Shaping a nanobody against the flagellar protein FlbD

The surface of FlbD that this nanobody covers combines strands near the start of the chain, a few loops and one face of a helix. It offers a mixture of nonpolar, polar and charged side chains. The protein comes from a Planctomycetota bacterium, and the binder is a single antibody domain of 126 residues.

Target sequence: MIVLHRLNGDEFTVSAHAIESLEASPDTRITLINGKQLYVQEDVDMVRTAVLDWYRLVHRPDIYDRPVGGGV

Starting nanobody: QVQLQESGGGLVQAGGSLTLSCAVSGLTFSINRLGWFRQAPGKEREFVAAISAKTGGTYYTDSVKGRFTISRDNAKNTVFLQMNSLKPEDTAVYYCAAFVLERSIYTPGYELEKYWGQGTQVTVSS

The predicted pose of the binder on its target:
């Protein structure tokens, strides 16, 4: 799940897998796989970064936790 | 480090007009959106309007559509709220707001920081 922000500043969560497409028009419009459309504060690059972060966390969770080779 | 200062509030008769201004200073390059909220006595602060710092795209709450216009002077870091056809229900303290998206280091994506001005009183008499 990733956290995004509505145009009024309200926070919400969406599944990274549920995002079908992104476009700027002029605000970022997210089209979900169920056909629903959302407008968010994050620009297209920021949404892509959030999705990439999620996939990196899922595949390499230790990148976000601790330095390599550290004991505690 | 974003500072906001509102001006232009006052007393106006119903059906009248006012223009609010907000001077924005500090780390202005980091601002994602600028906007206006308002708070009437005994009520929670509510969203009024916002404008994207990058694209100029605008968004309004339903109760002000067609009456209020948000705009920005990019050269002066100033945001405006033109309020027309004012009603007594528009009486509130109006706050300028800046939204800053900052990269999160512990969670995917970005966190939204909100910065507020001190507010300017708008009073609409019948």
């Amino acid at each position: 799940m990733i956290v995004l922000h509505r145009l009024n500043g309200d926070e919400f969560t969406v599944s990274a897998h549920a995002i079908e497409s992104l476009e700027a028009s002029p605000d970022t419009r997210i089209t979900l796989i169920n056909g629903k459309q959302l407008y968010v504060q994050e620009d297209v690059d920021m949404v892509r970064t959030a999705v990439l972060d999620w996939y990196r966390l899922v595949h390499r969770p230790d990148i976000y936790d601790r330095p390599v080779g550290g004991g505690v | 480090q974003v500072q906001l200062q509102e001006s232009g509030g006052g007393l106006v008769q119903a059906g009248g007009s006012l223009t609010l201004s907000c001077a924005v200073s500090g780390l202005t390059f980091s601002i994602n959106r600028l906007g206006w909220f308002r708070q009437a006595p005994g009520k929670e602060r509510e969203f009024v309007a916002a404008i994207s710092a990058k694209t100029g795209g605008t968004y309004y709450t339903d109760s002000v559509k067609g009456r209020f216009t948000i705009s920005r002077d990019n050269a002066k870091n100033t945001v405006f709220l033109q309020m027309n056809s004012l009603k007594p229900e528009d009486t509130a303290v109006y706050y300028c707001a800046a939204f800053v998206l900052e990269r999160s280091i512990y969670t995917p994506g970005y966190e939204l920081e909100k910065y507020w001005g001190q507010g300017t009183q708008v009073t609409v008499s019948s």

Residues are numbered sequentially along each chain, without an antibody numbering scheme. Every structure and outcome here is a computed prediction, and none has been checked by experiment. Each mutant is compared with the template, meaning the best design so far. Changes are always in the binder.

We begin in CDR3 with L101E. The leucine lies against the target's Q41, E42 and M46. The change is predicted to be strongly deleterious, and the mutant cannot be placed reliably on the target. A likely reason is that it trades nonpolar contact for a partly buried charge, close to the acidic E42.

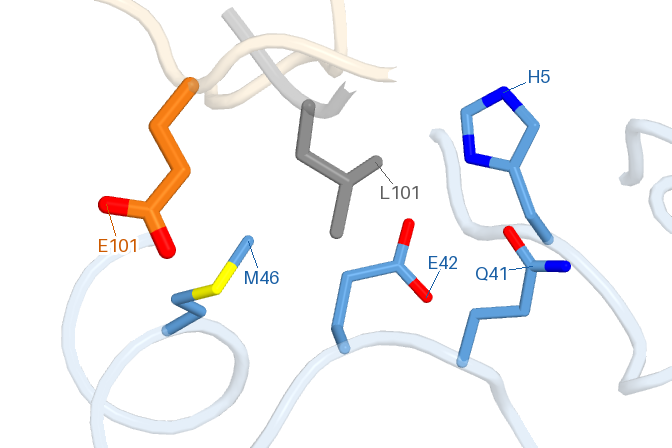
L101E beside target H5, Q41, E42 and M46, with the old side chain gray, the new one orange and target residues blue. The close-ups each come from a single predicted structure, whose polar contacts are dashed; the description keeps to bonds found in a majority of the models.

R103Y replaces a CDR3 arginine that forms a salt bridge with D53 on the target helix. The prediction is deleterious. Tyrosine still touches D53 and hydrogen bonds to it, but the binder's G109 loses its backbone hydrogen bond to D53, and its Y110 leaves target T49. A neutral donor seems a poor substitute for a positive charge here.

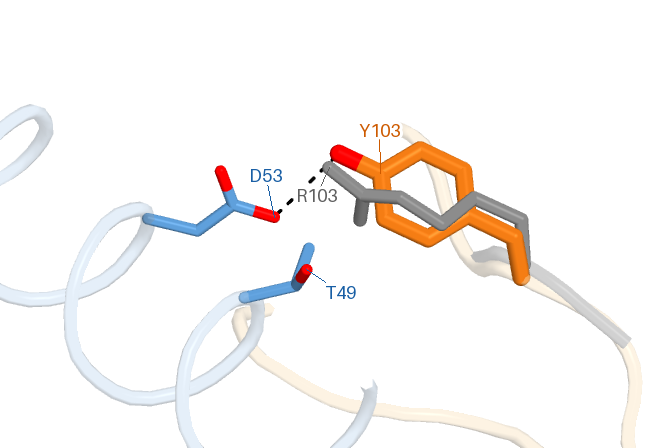
R103Y with target T49 and D53.

L112F enlarges a CDR3 leucine that rests on target H5 and G9. This is predicted to be strongly deleterious. No dependable bound structure emerges, so we can only infer that the ring is too bulky to sit against these strands.

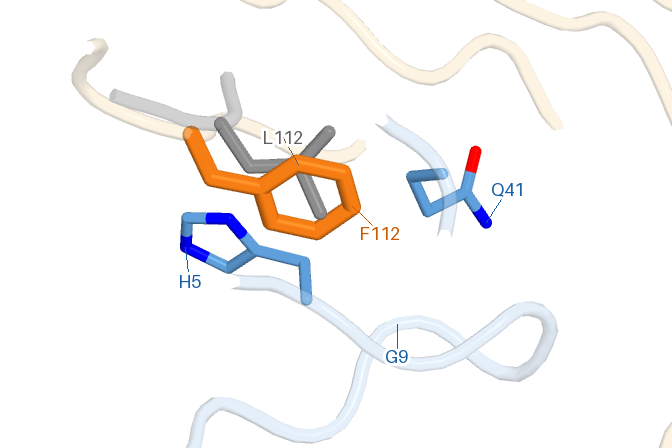
L112F with target H5, G9 and Q41.

Now take N32F together with Y110K. N32, in CDR1, has no persistent contact, while Y110, in CDR3, leans on target M46 and T49. The pair is predicted to be strongly deleterious, and the binding mode becomes uncertain. Losing an aromatic ring against the helix is a plausible cause, but the two changes are not separated.

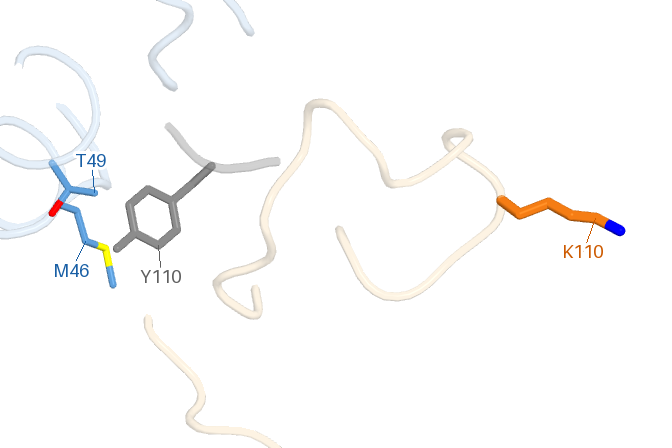
Y110K laid onto the template's pose, with target M46 and T49.

T107Y puts a ring on a CDR3 position that makes no lasting contact with the target. It is predicted to be neutral. The tyrosine reaches target V3, while the binder's Y110 loses T49, so gain and loss may cancel. The starting design remains the template.

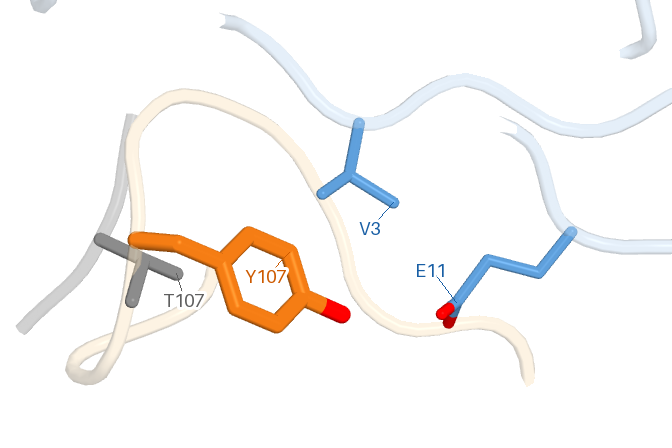
T107Y with target V3 and E11.

L112S shrinks the leucine on target H5 and G9 to a small polar residue. The change is predicted to be beneficial, and this mutant becomes the template. Serine keeps H5 and gives up G9. The binder's P108 now touches target I2 and forms a backbone hydrogen bond with V3, while R103 comes near the similarly charged R56. The links from binder F99 to N8, G109 to D53 and Y110 to T49 disappear. A smaller side chain probably lets CDR3 settle against the edge of the target's first strand.

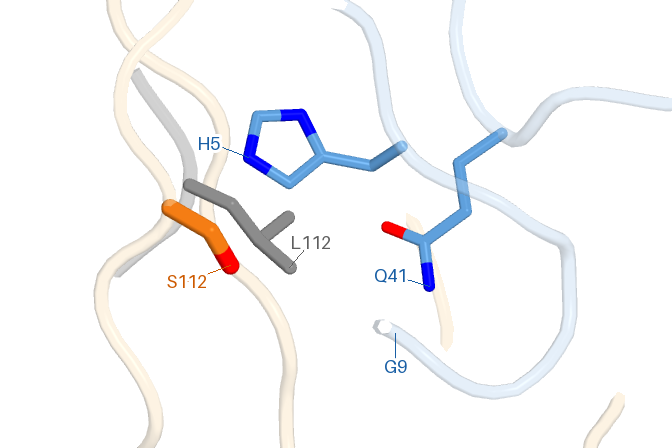
L112S with target H5, G9 and Q41.

The next mutant combines K54R and L101K. K54, in CDR2, forms a salt bridge with target D43, and L101 now touches H5 as well as Q41, E42 and M46. Together they are predicted to be strongly deleterious, leaving no trustworthy placement. K54R may contribute, but mutants with either charge at 101 have now fared badly, which suggests that this site needs a nonpolar side chain.

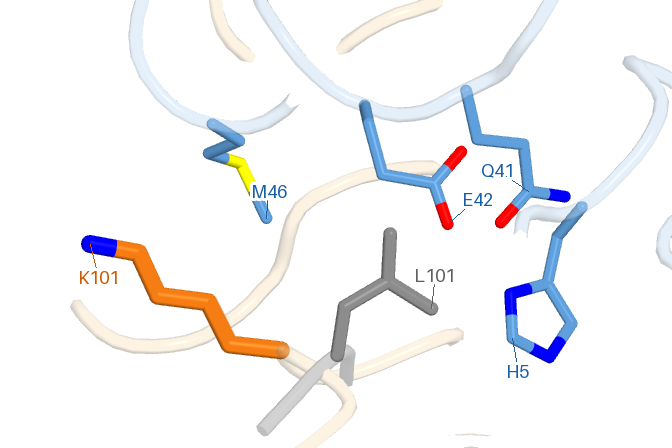
L101K laid onto the template's pose, with target H5, Q41, E42 and M46.

R33K and Y59F are both conservative changes. R33, in CDR1, pairs with target D27 and lies along Q41, and Y59, in CDR2, touches L7. The predicted effect is deleterious. Lysine stays on Q41 and hydrogen bonds to its backbone, but makes no salt bridge with D27. Phenylalanine touches L7 and D27, and the binder's F99 leaves G9. The missing salt bridge is the natural suspect, although neither change is tested alone.

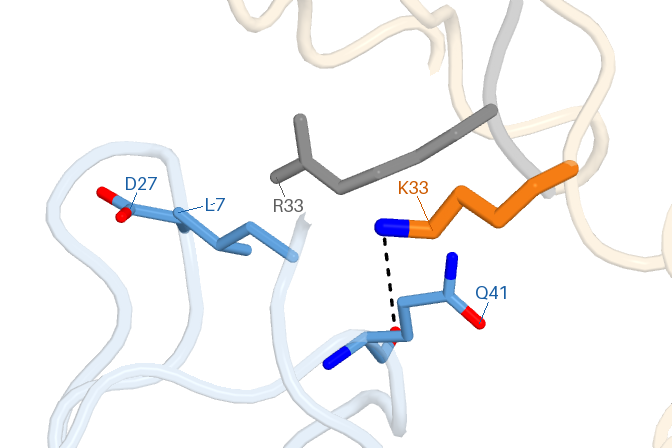
R33K with target L7, D27 and Q41.

A53P alters a CDR2 alanine with no regular target contact. It is predicted to be beneficial and is carried into the template. The proline stays off the target too, so contacts do not explain the gain. Its ring restricts the backbone and may hold the loop in a useful shape.

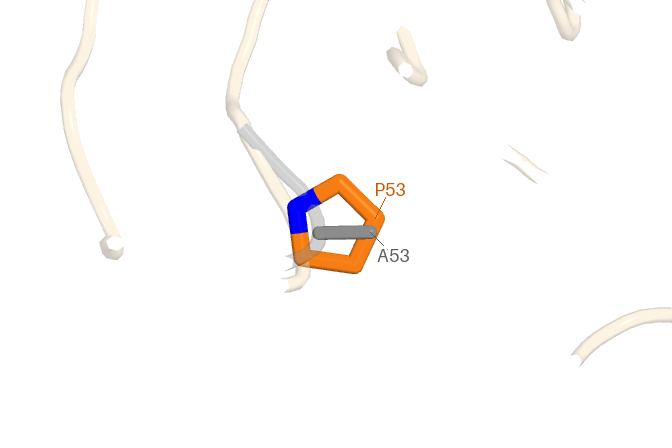
A53P, with no target residue close enough to be drawn.

Consider G57S with T107Y. G57, in CDR2, only grazes target P26 and D27, and T107 just brushes V3. The combination is predicted to be beneficial, and the template takes both changes. Serine hydrogen bonds to D27, and tyrosine lies against V3. T107Y was neutral earlier, which makes it tempting to credit the serine, but the template has changed since then and either or both could be responsible.

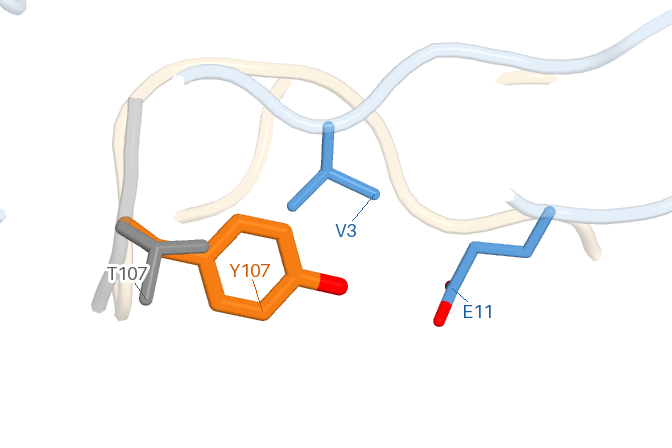
T107Y with target V3 and E11.

E111Y replaces a CDR3 glutamate that makes only glancing contact with target H5. The prediction is neutral, and the template is kept. Tyrosine engages H5 no more closely, so this side chain appears to add little to the interface.

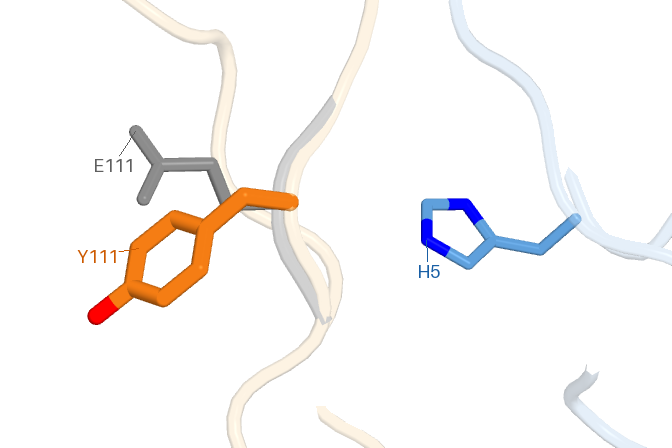
E111Y with target H5.

E111Y is then joined by S112L, altering both the residue that skims target H5 and the serine that rests on it. This mutant is predicted to be strongly deleterious. Y111 remains marginal, leucine regains G9, and the binder's F99 regains N8. However, K54 loses its salt bridge with target D43, and Y110 loses hydrogen bonds to the backbones of V3 and M46. Since E111Y alone is neutral on this template, the comparison points to the leucine, whose bulk probably shifts CDR3.

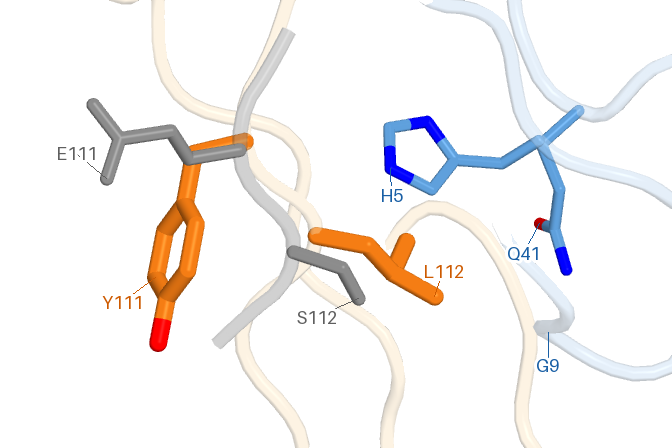
S112L and E111Y with target H5, G9 and Q41.

In CDR2, T55L and S57K replace a threonine touching target P26 and the serine hydrogen bonded to D27. A strongly deleterious effect is predicted. Leucine spans P26 and D27, and the binder's Y59 gains a hydrogen bond to D27. Lysine touches that aspartate but forms neither a hydrogen bond nor a salt bridge. Two larger side chains may crowd this target loop, and an opposite charge nearby does not guarantee an ion pair.

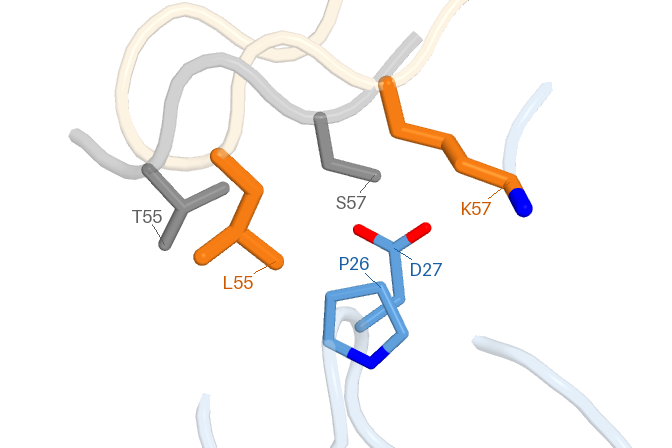
T55L and S57K with target P26 and D27.

Y107I exchanges the ring lying on target V3 for a branched aliphatic side chain. It is predicted to be strongly deleterious, with no convincing arrangement of the complex. Being hydrophobic is evidently not enough. Threonine was tolerated in earlier templates, so the ring may matter mainly in the present setting, or isoleucine may fit especially poorly.

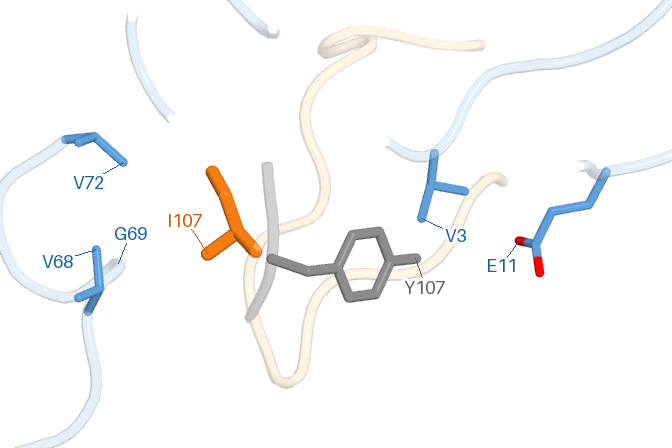
Y107I laid onto the template's pose, with target V3, E11, V68, G69 and V72.

Another mutant carries F29Y and S112L. F29, in CDR1, has no sustained target contact, and S112 sits on H5. The pair is predicted to be deleterious. Y29 stays clear of the target, and leucine again reaches G9. The binder's N32 gains a hydrogen bond to Q41, and F99 picks up N8 and Q41, but L101 loses M46, P108 loses I2, and R103 moves away from R56. This fits a displaced CDR3, though an effect of F29Y cannot be excluded.

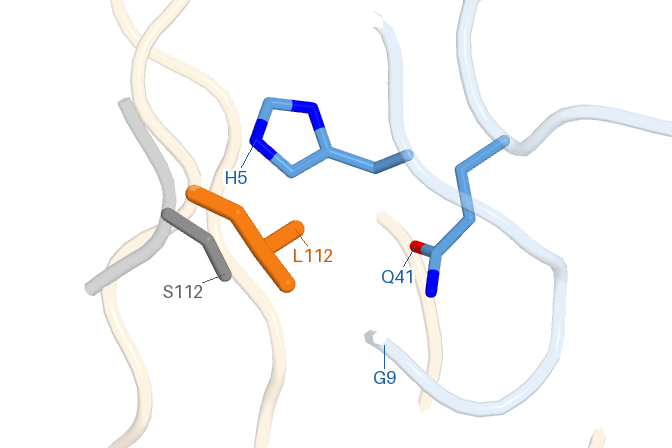
S112L from the F29Y mutant, with target H5, G9 and Q41.

L34N is also paired with S112L. L34, in CDR1, makes no steady contact, while the serine touches target H5. Here too the prediction is deleterious. N34 does not engage the target, and with leucine on H5 and G9, the contact shifts seen with L112S reverse. Notably, the binder's P108 loses I2 and its backbone bond to V3. The leucine plausibly accounts for this, although L34N might also disturb the nanobody's fold.

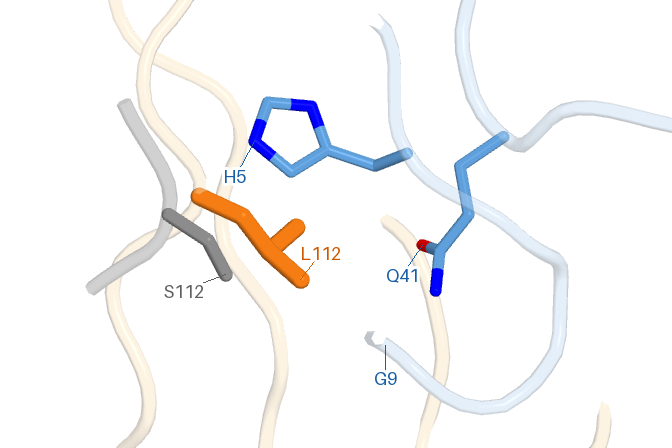
S112L from the L34N mutant, with target H5, G9 and Q41.

N32F with E111M changes two peripheral residues, which lightly brush target M46 and H5 respectively. The mutant is predicted to be deleterious. Phenylalanine finds no stable contact, and methionine still only skims H5. The contacts say little about why, though exposing two nonpolar side chains without partners may be unfavorable.

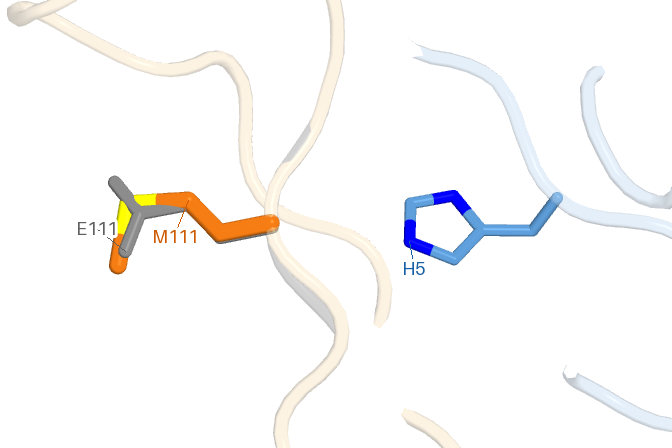
E111M with target H5.

The best design overall carries A53P, G57S, T107Y and L112S. Its predicted interface is confidently placed and far better than that of the starting nanobody.

Final sequence: QVQLQESGGGLVQAGGSLTLSCAVSGLTFSINRLGWFRQAPGKEREFVAAISPKTGSTYYTDSVKGRFTISRDNAKNTVFLQMNSLKPEDTAVYYCAAFVLERSIYYPGYESEKYWGQGTQVTVSS

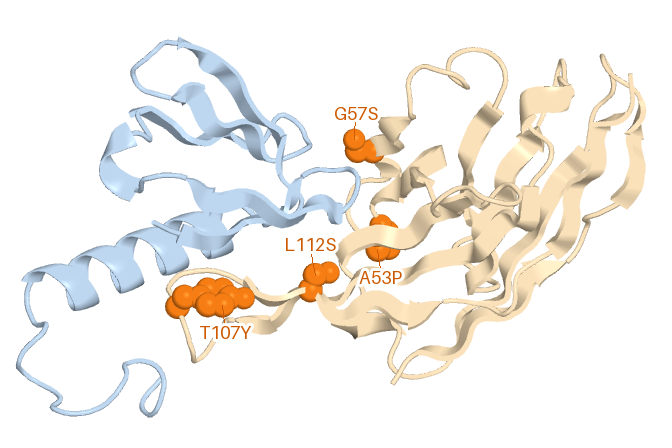
The final complex, with the target pale blue, the binder pale orange and the side chains that differ from the start as orange spheres.

What does this target want? The predictions favor a CDR3 that bridges its first strand and its helix. Binder L101 supplies nonpolar contact with H5, Q41, E42 and M46, and Y107 lays a ring on V3. P108 and Y110 hydrogen bond to the backbone of V3 while also touching the helix. A small residue at 112, beside target H5, appears to make room for this arrangement.

Around that core, the favored design meets the target's aspartates with positive side chains: binder R33 with D27, K54 with D43, and R103 with D53. In CDR2 it keeps a proline at 53 and a small hydrogen bond donor at 57, facing target D27. The predictions argue against charge at 101, bulk at 112, isoleucine at 107 and tyrosine at 103. Less certainly, because these changes came in pairs, they discourage lysine at 33 or 110, phenylalanine at 32, and larger side chains at 55 and 57.